# A minibinder against a tail assembly chaperone

The target was a tail assembly chaperone, or possibly one domain of it, a type of protein that helps bacteriophages build their tails. Its binding site was largely helical, with aromatic and aliphatic side chains among charged and polar ones.

Target sequence: MAKKFSIKRDPTFKATVNLPSPGQEPVPVEFTFKWMDRKELTKFNDDRYQFFVTKVPDYAKEEGVTGIDVAQFVIDYEVPQLRAIIAGWDIEEEFNDENLQALVEAGSELPAAIVNGYLASYDKAREGN

Starting binder, 63 residues: KLTKEELLMLLFKQAANFFGSGKFDKDELYKEFLKEYPKKKDMSTKEMAQLMFKFFFEKIKKN

Predicted starting complex, target first:
């Protein structure tokens, strides 16, 4: 089917992300992602940069803060980060806040794989793949 | 209660998780990072976090 391009883009797009798992081959999962325009995407990337280079080190230096505390601090950032970009997924569990939290807690590299797949989708579309 | 070295290692492991280490072993990546930036003891934790971002951006996401 042929489709005409429209300035009024669909609010979502689909992309496949290979989700890593220890001791297993990565599993391809289709995500429905929320489209961000150039300004929104720039802000998303800037916020991620500032979180890691400023907030994480500042928190980790606080007295009494442990490695588990820092891990939870990052998890607390990653959940709303993913909620901002995901509209749905093809995972056995339904897409909702409880299962999103569980996904982020299930594997330390899962949120990174999803964000990297999300950002890569913009580069792939630009290159006409 | 973390020493500076423990804090640096903690931050690096968090960087690997947050930006993605791909197929690379995190302990080996840390050794590479230390070789590339041997004067890390003279830098603030924020400066080291910025270098970690650069390291992972160049190593894992883009060439």
């Amino acid at each position: 089917m042929a489709k005409k391009f429209s300035i009024k883009r669909d609010p979502t797009f689909k992309a496949t992300v290979n989700l890593p798992s220890p001791g297993q081959e990565p599993v391809p999962v289709e995500f429905t992602f929320k489209w961000m325009d150039r300004k929104e995407l720039t802000k998303f990337n800037d916020d991620r940069y500032q979180f890691f280079v400023t907030k994480v080190p500042d928190y980790a230096k606080e007295e009494g803060v442990t490695g588990i505390d820092v891990a939870q601090f990052v998890i607390d950032y990653e959940v709303p980060q993913l909620r901002a970009i995901i509209a749905g997924w093809d995972i056995e569990e339904e897409f909702n806040d409880e299962n999103l939290q569980a996904l982020v807690e299930a594997g330390s590299e899962l949120p990174a794989a999803i964000v990297n797949g999300y950002l890569a989708s913009y580069d792939k579309a630009r290159e006409g793949n | 209660k973390l020493t500076k070295e423990e804090l640096l290692m903690l931050l690096f492991k968090q960087a690997a998780n947050f930006f993605g280490s791909g197929k690379f072993d995190k302990d080996e990546l840390y050794k590479e990072f230390l070789k590339e930036y041997p004067k890390k003891k003279d830098m603030s934790t924020k400066e080291m976090a910025q270098l970690m971002f650069k390291f992972f951006f160049e190593k894992i996401k883009k060439n």

The site ran from target R48 to E78, including a short loop, and extended to S108, A112 and N116. The binder faced it mainly with helices 1 and 3. Each trial mutated the template, meaning the best design so far, and only an improvement replaced it. All structures and binding effects described here were computed, and none was measured.

## Helix 3 and the loops

Trial 1 examined A49F with K61Q, and the predicted result was a large loss relative to the template. Binder A49, in helix 3, had rested against target F52 and V53, while binder K61 had no lasting contact. The variant could not be placed reliably on the target. A phenyl ring may have been too bulky for a space that suited a methyl group, although the mutations were not tested separately.

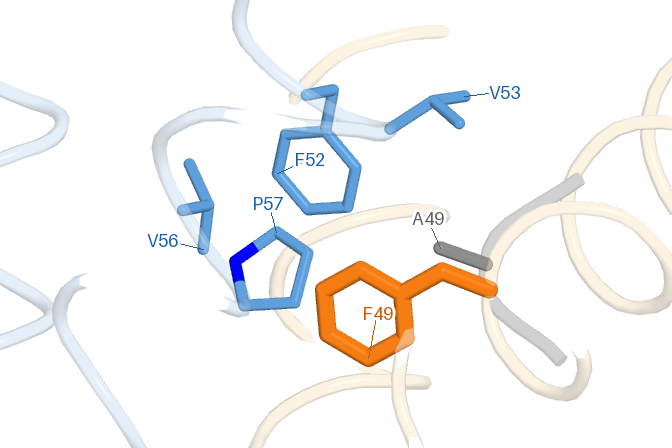
A49F beside target F52, V53, V56 and P57, with the old side chain gray, the new one orange and target residues blue. Throughout, dashed lines are the polar contacts of just the one model drawn; some don't hold up in repeat predictions, and the text doesn't count them.

Trial 2 assessed G22A with F53H, and the binder was predicted to underperform the template badly. In the loop, A22 met target P20, whereas glycine had grazed target E109. In helix 3, H53 kept the contact with target Y49 and added V53. The binder shifted, however, and helix 1 lost contacts with target V56, A60 and V70. Either the more polar ring or the less flexible loop could have been responsible.

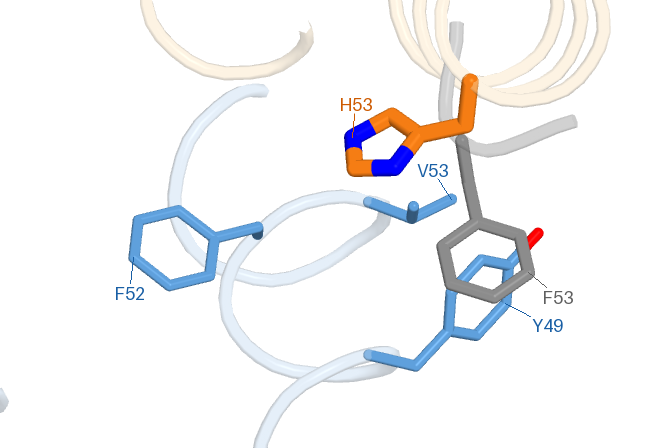
F53H with target Y49, F52 and V53.

Upon S44D in trial 3, the modelled complex formed less readily. Neither serine nor aspartate at this binder loop position made a lasting contact. The binder nevertheless moved, bringing its L2 to target T66 and G67 while its L11 left target V56 and its Q14 left target V70. Any effect of the added charge appeared to be indirect.

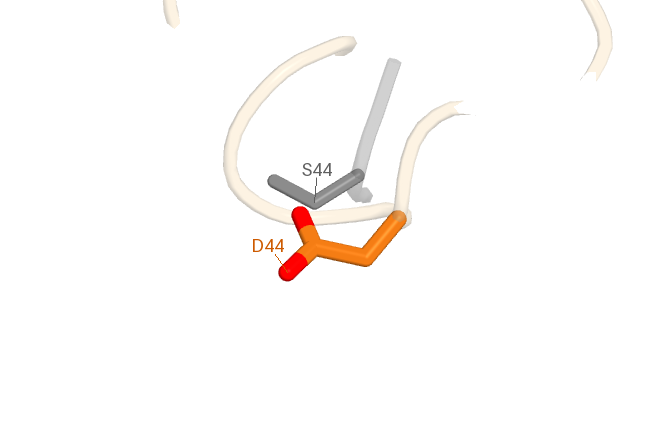
S44D, with no target residue near enough to be drawn.

## Helix 1 and the nonpolar face

In trial 4, A16Y with F18V presumably made the binder far inferior to the template in predicted binding. Binder A16 had only brushed target E109, but binder F18 had nestled among target R48, F51, F52, V74, Y77 and E78. No dependable binding arrangement emerged. Valine probably could not fill the ring's pocket, though the new tyrosine may also have interfered.

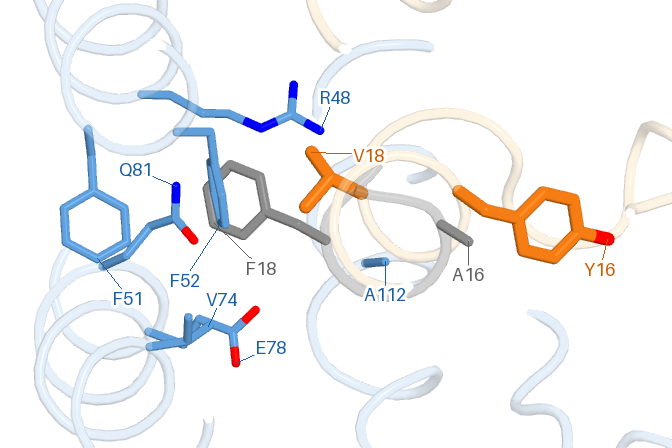
F18V and A16Y with target R48, F51, F52, V74, E78, Q81 and A112.

For Q14F in trial 5, the computed verdict was strongly unfavorable. Binder Q14 had lain against target V70. Phenylalanine kept that contact and reached target A71, but binder F18 lost touch with target V74. The surroundings were nonpolar, so the difficulty was probably shape, with a large, rigid ring disturbing its neighbor one helical turn away.

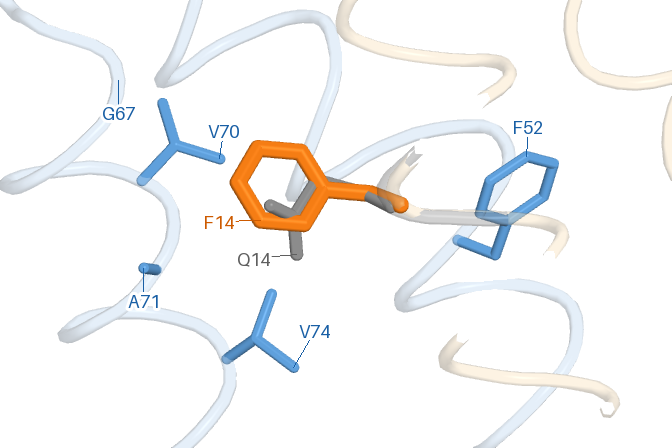
Q14F with target F52, G67, V70, A71 and V74.

Trial 6 examined F19M, and the prediction was parity with the template, which was retained. Methionine preserved the backbone hydrogen bond to target N116 but gave up the contact with target F52. Binder A49 and M52 also left that ring, while binder F53 moved onto it, perhaps in compensation.

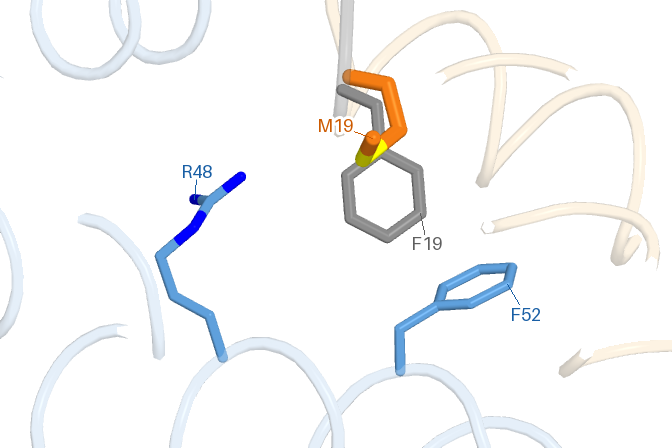
F19M with target R48 and F52.

Trial 7 assessed K26E with A49S, and the binder fell far short of the template in the prediction. K26, in binder helix 2, had skimmed target S108 and E109, and glutamate made no lasting contact. Binder S49 still touched target V53 but no longer F52, and the hydrogen bond from binder N17 to target S108 disappeared. Repulsion from target E109 and a hydroxyl on a nonpolar surface were both plausible causes.

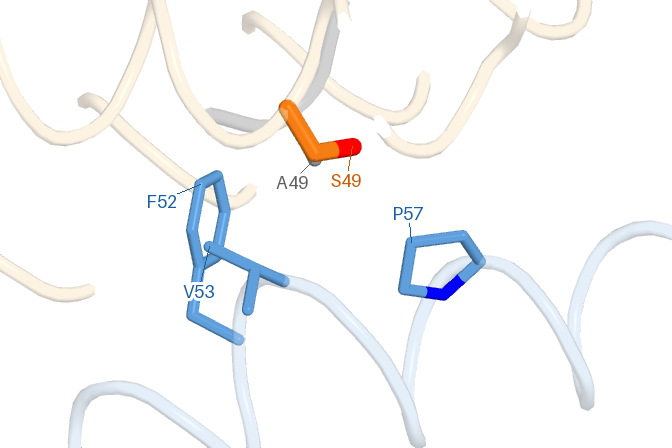
A49S with target F52, V53 and P57.

Upon F18R in trial 8, the complex was predicted to form far less readily. The ring's extensive contacts were removed, and the variant found no reliable placement. Although target E78 offered a possible charge partner, arginine presumably suited neither the nonpolar walls of the pocket nor the positive charge of target R48.

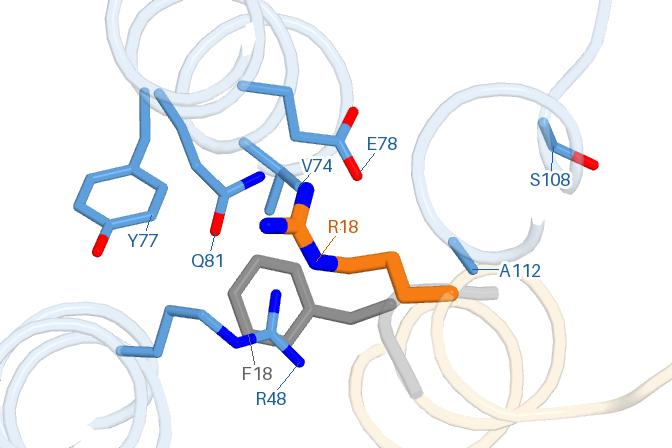
F18R laid onto the earlier design's pose, with target R48, V74, Y77, E78, Q81, S108 and A112.

In trial 9, L10F with S21P left the binder inferior to the template in modelled binding. Binder L10 had touched target G67 and V70, and phenylalanine kept only V70. In the loop, proline exchanged the serine's hydrogen bond to target E109 for close contact with E109, A112, A113 and N116. The binder shifted, and its A15 left target F52. The broader loop contact apparently did not offset the losses, which could not be assigned to either mutation.

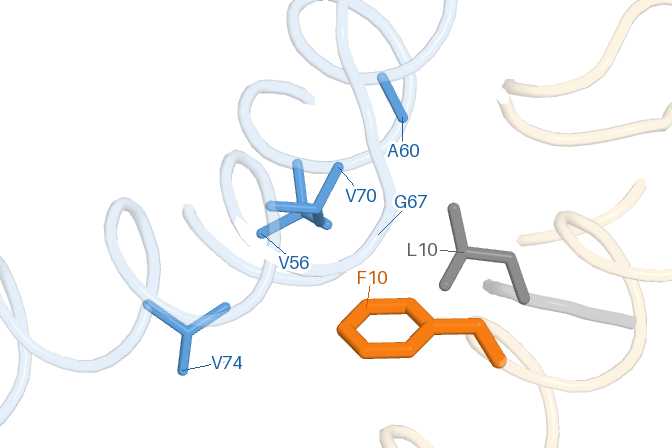
L10F with target V56, A60, G67, V70 and V74.

For Q14I in trial 10, the predicted verdict was favorable, and this variant became the template. Where glutamine had touched target V70, isoleucine settled against target F52 and V74. Binder L2 gained target T66 and G67, and binder N17 gained target A112, although some contacts lapsed, including that of binder F18 with target F52. Together with Q14F, this suggested that the position rewarded a nonpolar side chain compact enough to fit beside F18.

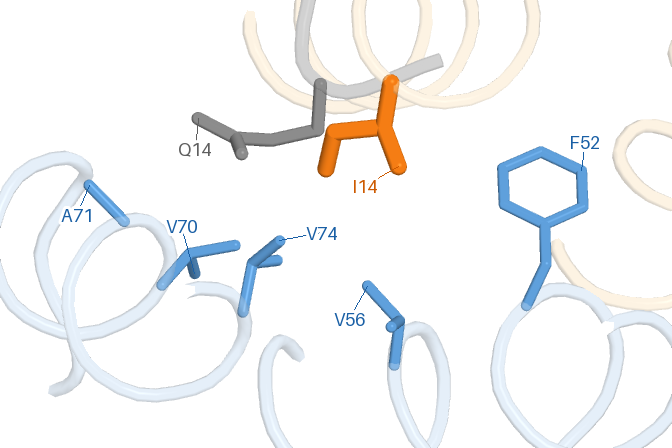
Q14I with target F52, V56, V70, A71 and V74.

## The N-terminus and the hydrophobic core

Trial 11 examined L2E with F53Y, and the computed result was a large loss against the new template. Glutamate abandoned the contacts of binder L2 with target T66 and G67. Binder Y53 left target Y49 for F52 and V53, forming a hydrogen bond to the F52 backbone. The binder shifted, separating its I14 from target V74 and breaking the bond between its N17 and target S108. Both mutations added polarity at contact points, and either might have displaced it.

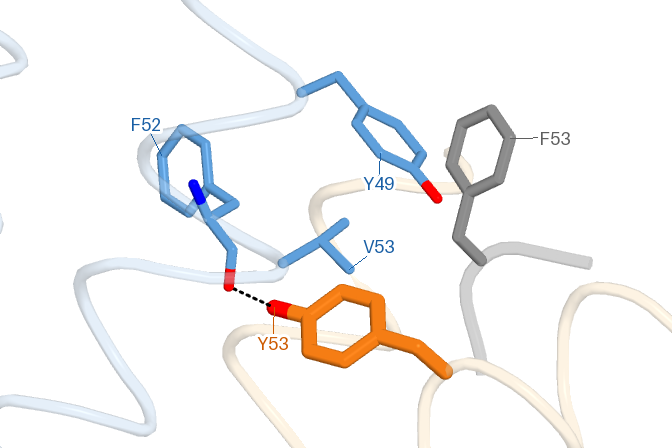
F53Y with target Y49, F52 and V53.

Trial 12 assessed L2I with F18H, and the binder was expected to underperform the template by a wide margin. Binder L2 had touched the target loop, while binder F18 had filled its pocket and made a backbone hydrogen bond to target R48. The variant had no trustworthy bound position. The smaller, more polar histidine was the likelier cause, given F18R, but L2I could not be excluded.

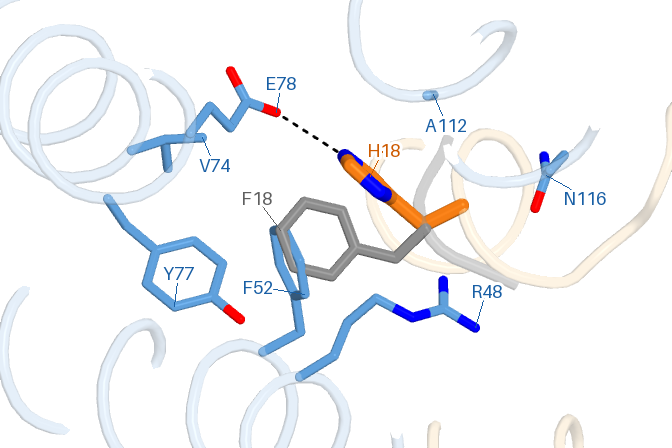
F18H with target R48, F52, V74, Y77, E78, A112 and N116.

Upon S44D in trial 13, now in the presence of I14, the modelled complex formed about as readily as before, and the mutation was not kept. Again, neither side chain held a contact with the target. The earlier penalty may have depended on the shift seen in trial 3, which did not recur here.

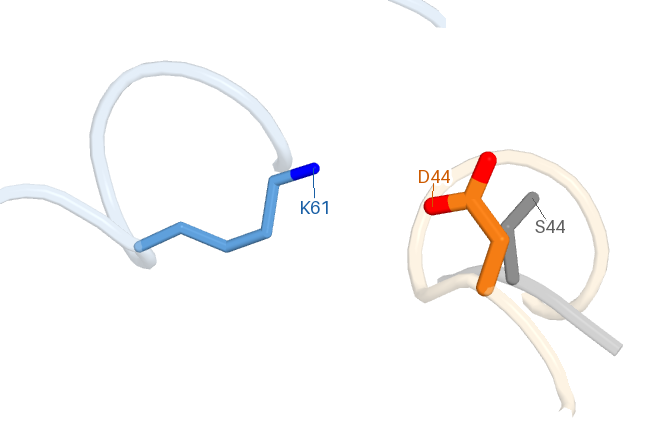
S44D with target K61.

In trial 14, L10K with L11W made the binder far inferior to the template, according to the prediction. Lysine lost the contact of binder L10 with target V70. Tryptophan kept binder position 11 on target V56 and reached P57 and A60, but left F52. As the binder shifted, its L2 and L7 lost their holds on the target loop and A60. Charge beside a valine and extra bulk in the helix were both possible explanations.

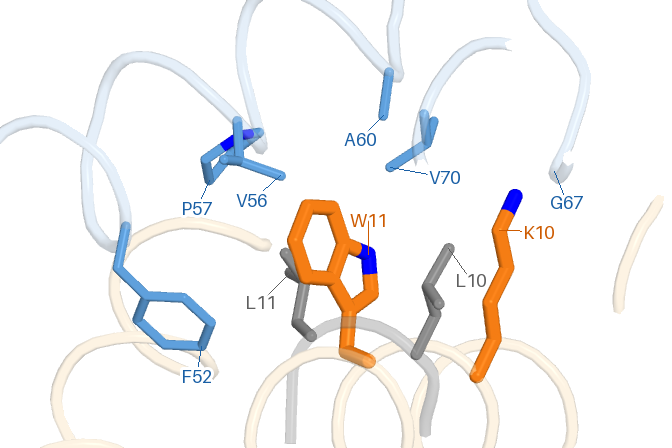
L11W and L10K with target F52, V56, P57, A60, G67 and V70.

For F18Y in trial 15, the modelled verdict was strongly unfavorable. Tyrosine retained target R48, F51 and E78 and added a hydrogen bond to E78, but it lost V74 and Y77. Accommodating the hydroxyl apparently drew the ring away from part of its pocket, at a cost the new bond did not repay.

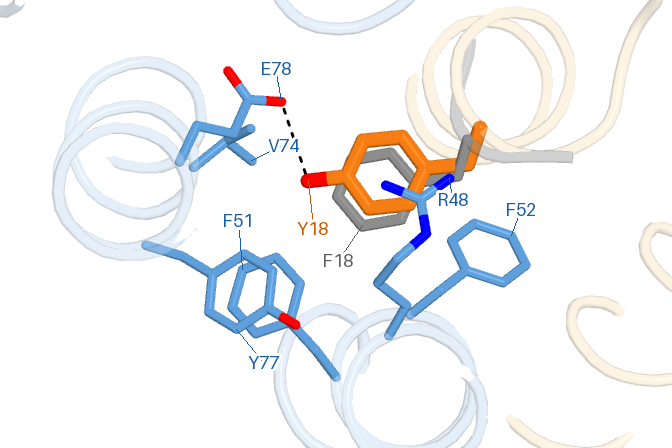
F18Y with target R48, F51, F52, V74, Y77 and E78.

## The polar rim and the end of helix 1

Trial 16 examined K1S with K46R, and the predicted result was a gain over the template, so both were carried forward. Binder K1 had only grazed target V65 and T66, whereas serine formed a hydrogen bond to the backbone of target G64. In binder helix 3, arginine preserved the salt bridge to target D58 and leaned on T54 instead of P57. Binder L2 lost target G67. Both new residues could have improved polar pairing at the rim, but their contributions were not separated.

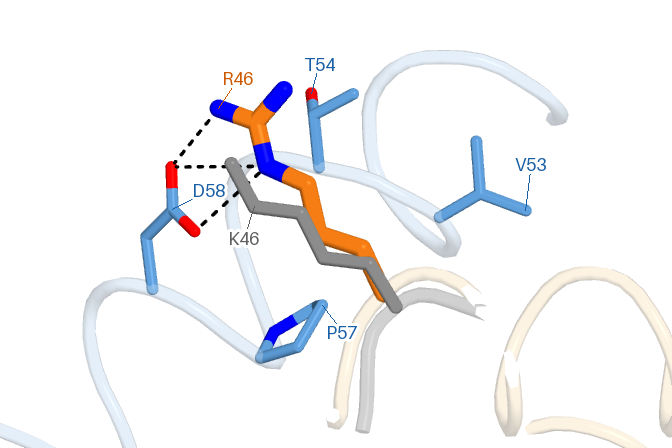
K46R with target V53, T54, P57 and D58.

Trial 17 assessed F19L, and the binder was predicted to perform far below the template. Binder F19 had lain against target Y49 and F52, whereas leucine made only a backbone hydrogen bond to target N116. Binder F18 also moved from target V74 to F52. Methionine had lost the aromatic contact with little effect on an earlier template, so that loss alone did not explain the result. Leucine's branched shape or the changed background may have mattered.

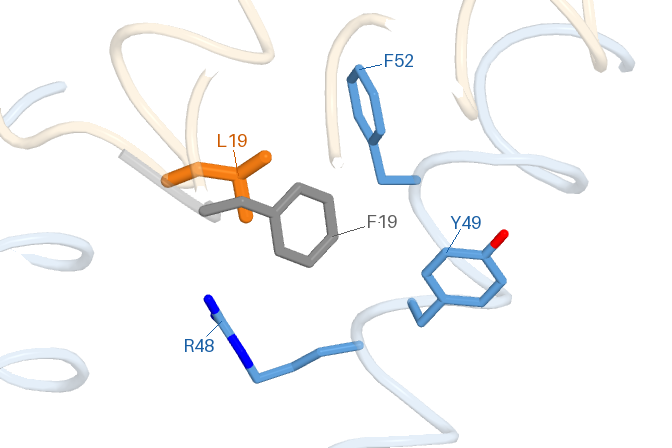
F19L with target R48, Y49 and F52.

## The assembled interface

The best design overall came from trial 16 and carried K1S, Q14I and K46R. It was predicted to bind far better than the starting design, and its interface was modelled with confidence.

Final binder: SLTKEELLMLLFKIAANFFGSGKFDKDELYKEFLKEYPKKKDMSTREMAQLMFKFFFEKIKKN

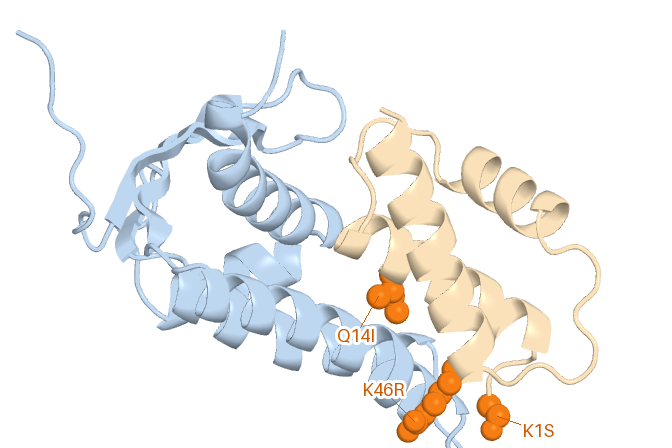
The final complex, with the target pale blue, the binder pale orange and the side chains that differ from the start as orange spheres.

The predictions favored a closely fitted nonpolar core. Phenylalanine was preferred at binder position 18, in the pocket formed by target R48, F51, V74, Y77 and E78, and a compact aliphatic residue, isoleucine, at position 14 against target F52 and V74. Binder L11, A15, F19, A49 and M52 also gathered around target F52, while binder L7, L10 and F53 covered target A60, V70 and Y49, respectively. The evidence for keeping L10, L11, A49 and F53 came only from paired mutations.

At the rim, the favored design paired binder S1 with the target G64 backbone, binder R46 with target D58, binder N17 with target S108, and the binder G20 backbone with target N116. The predictions argued against charge or a hydroxyl at binder position 18, a phenyl ring at 14 and leucine at 19. More tentatively, they disfavored added bulk or polarity elsewhere on the nonpolar face, even when it brought a new hydrogen bond.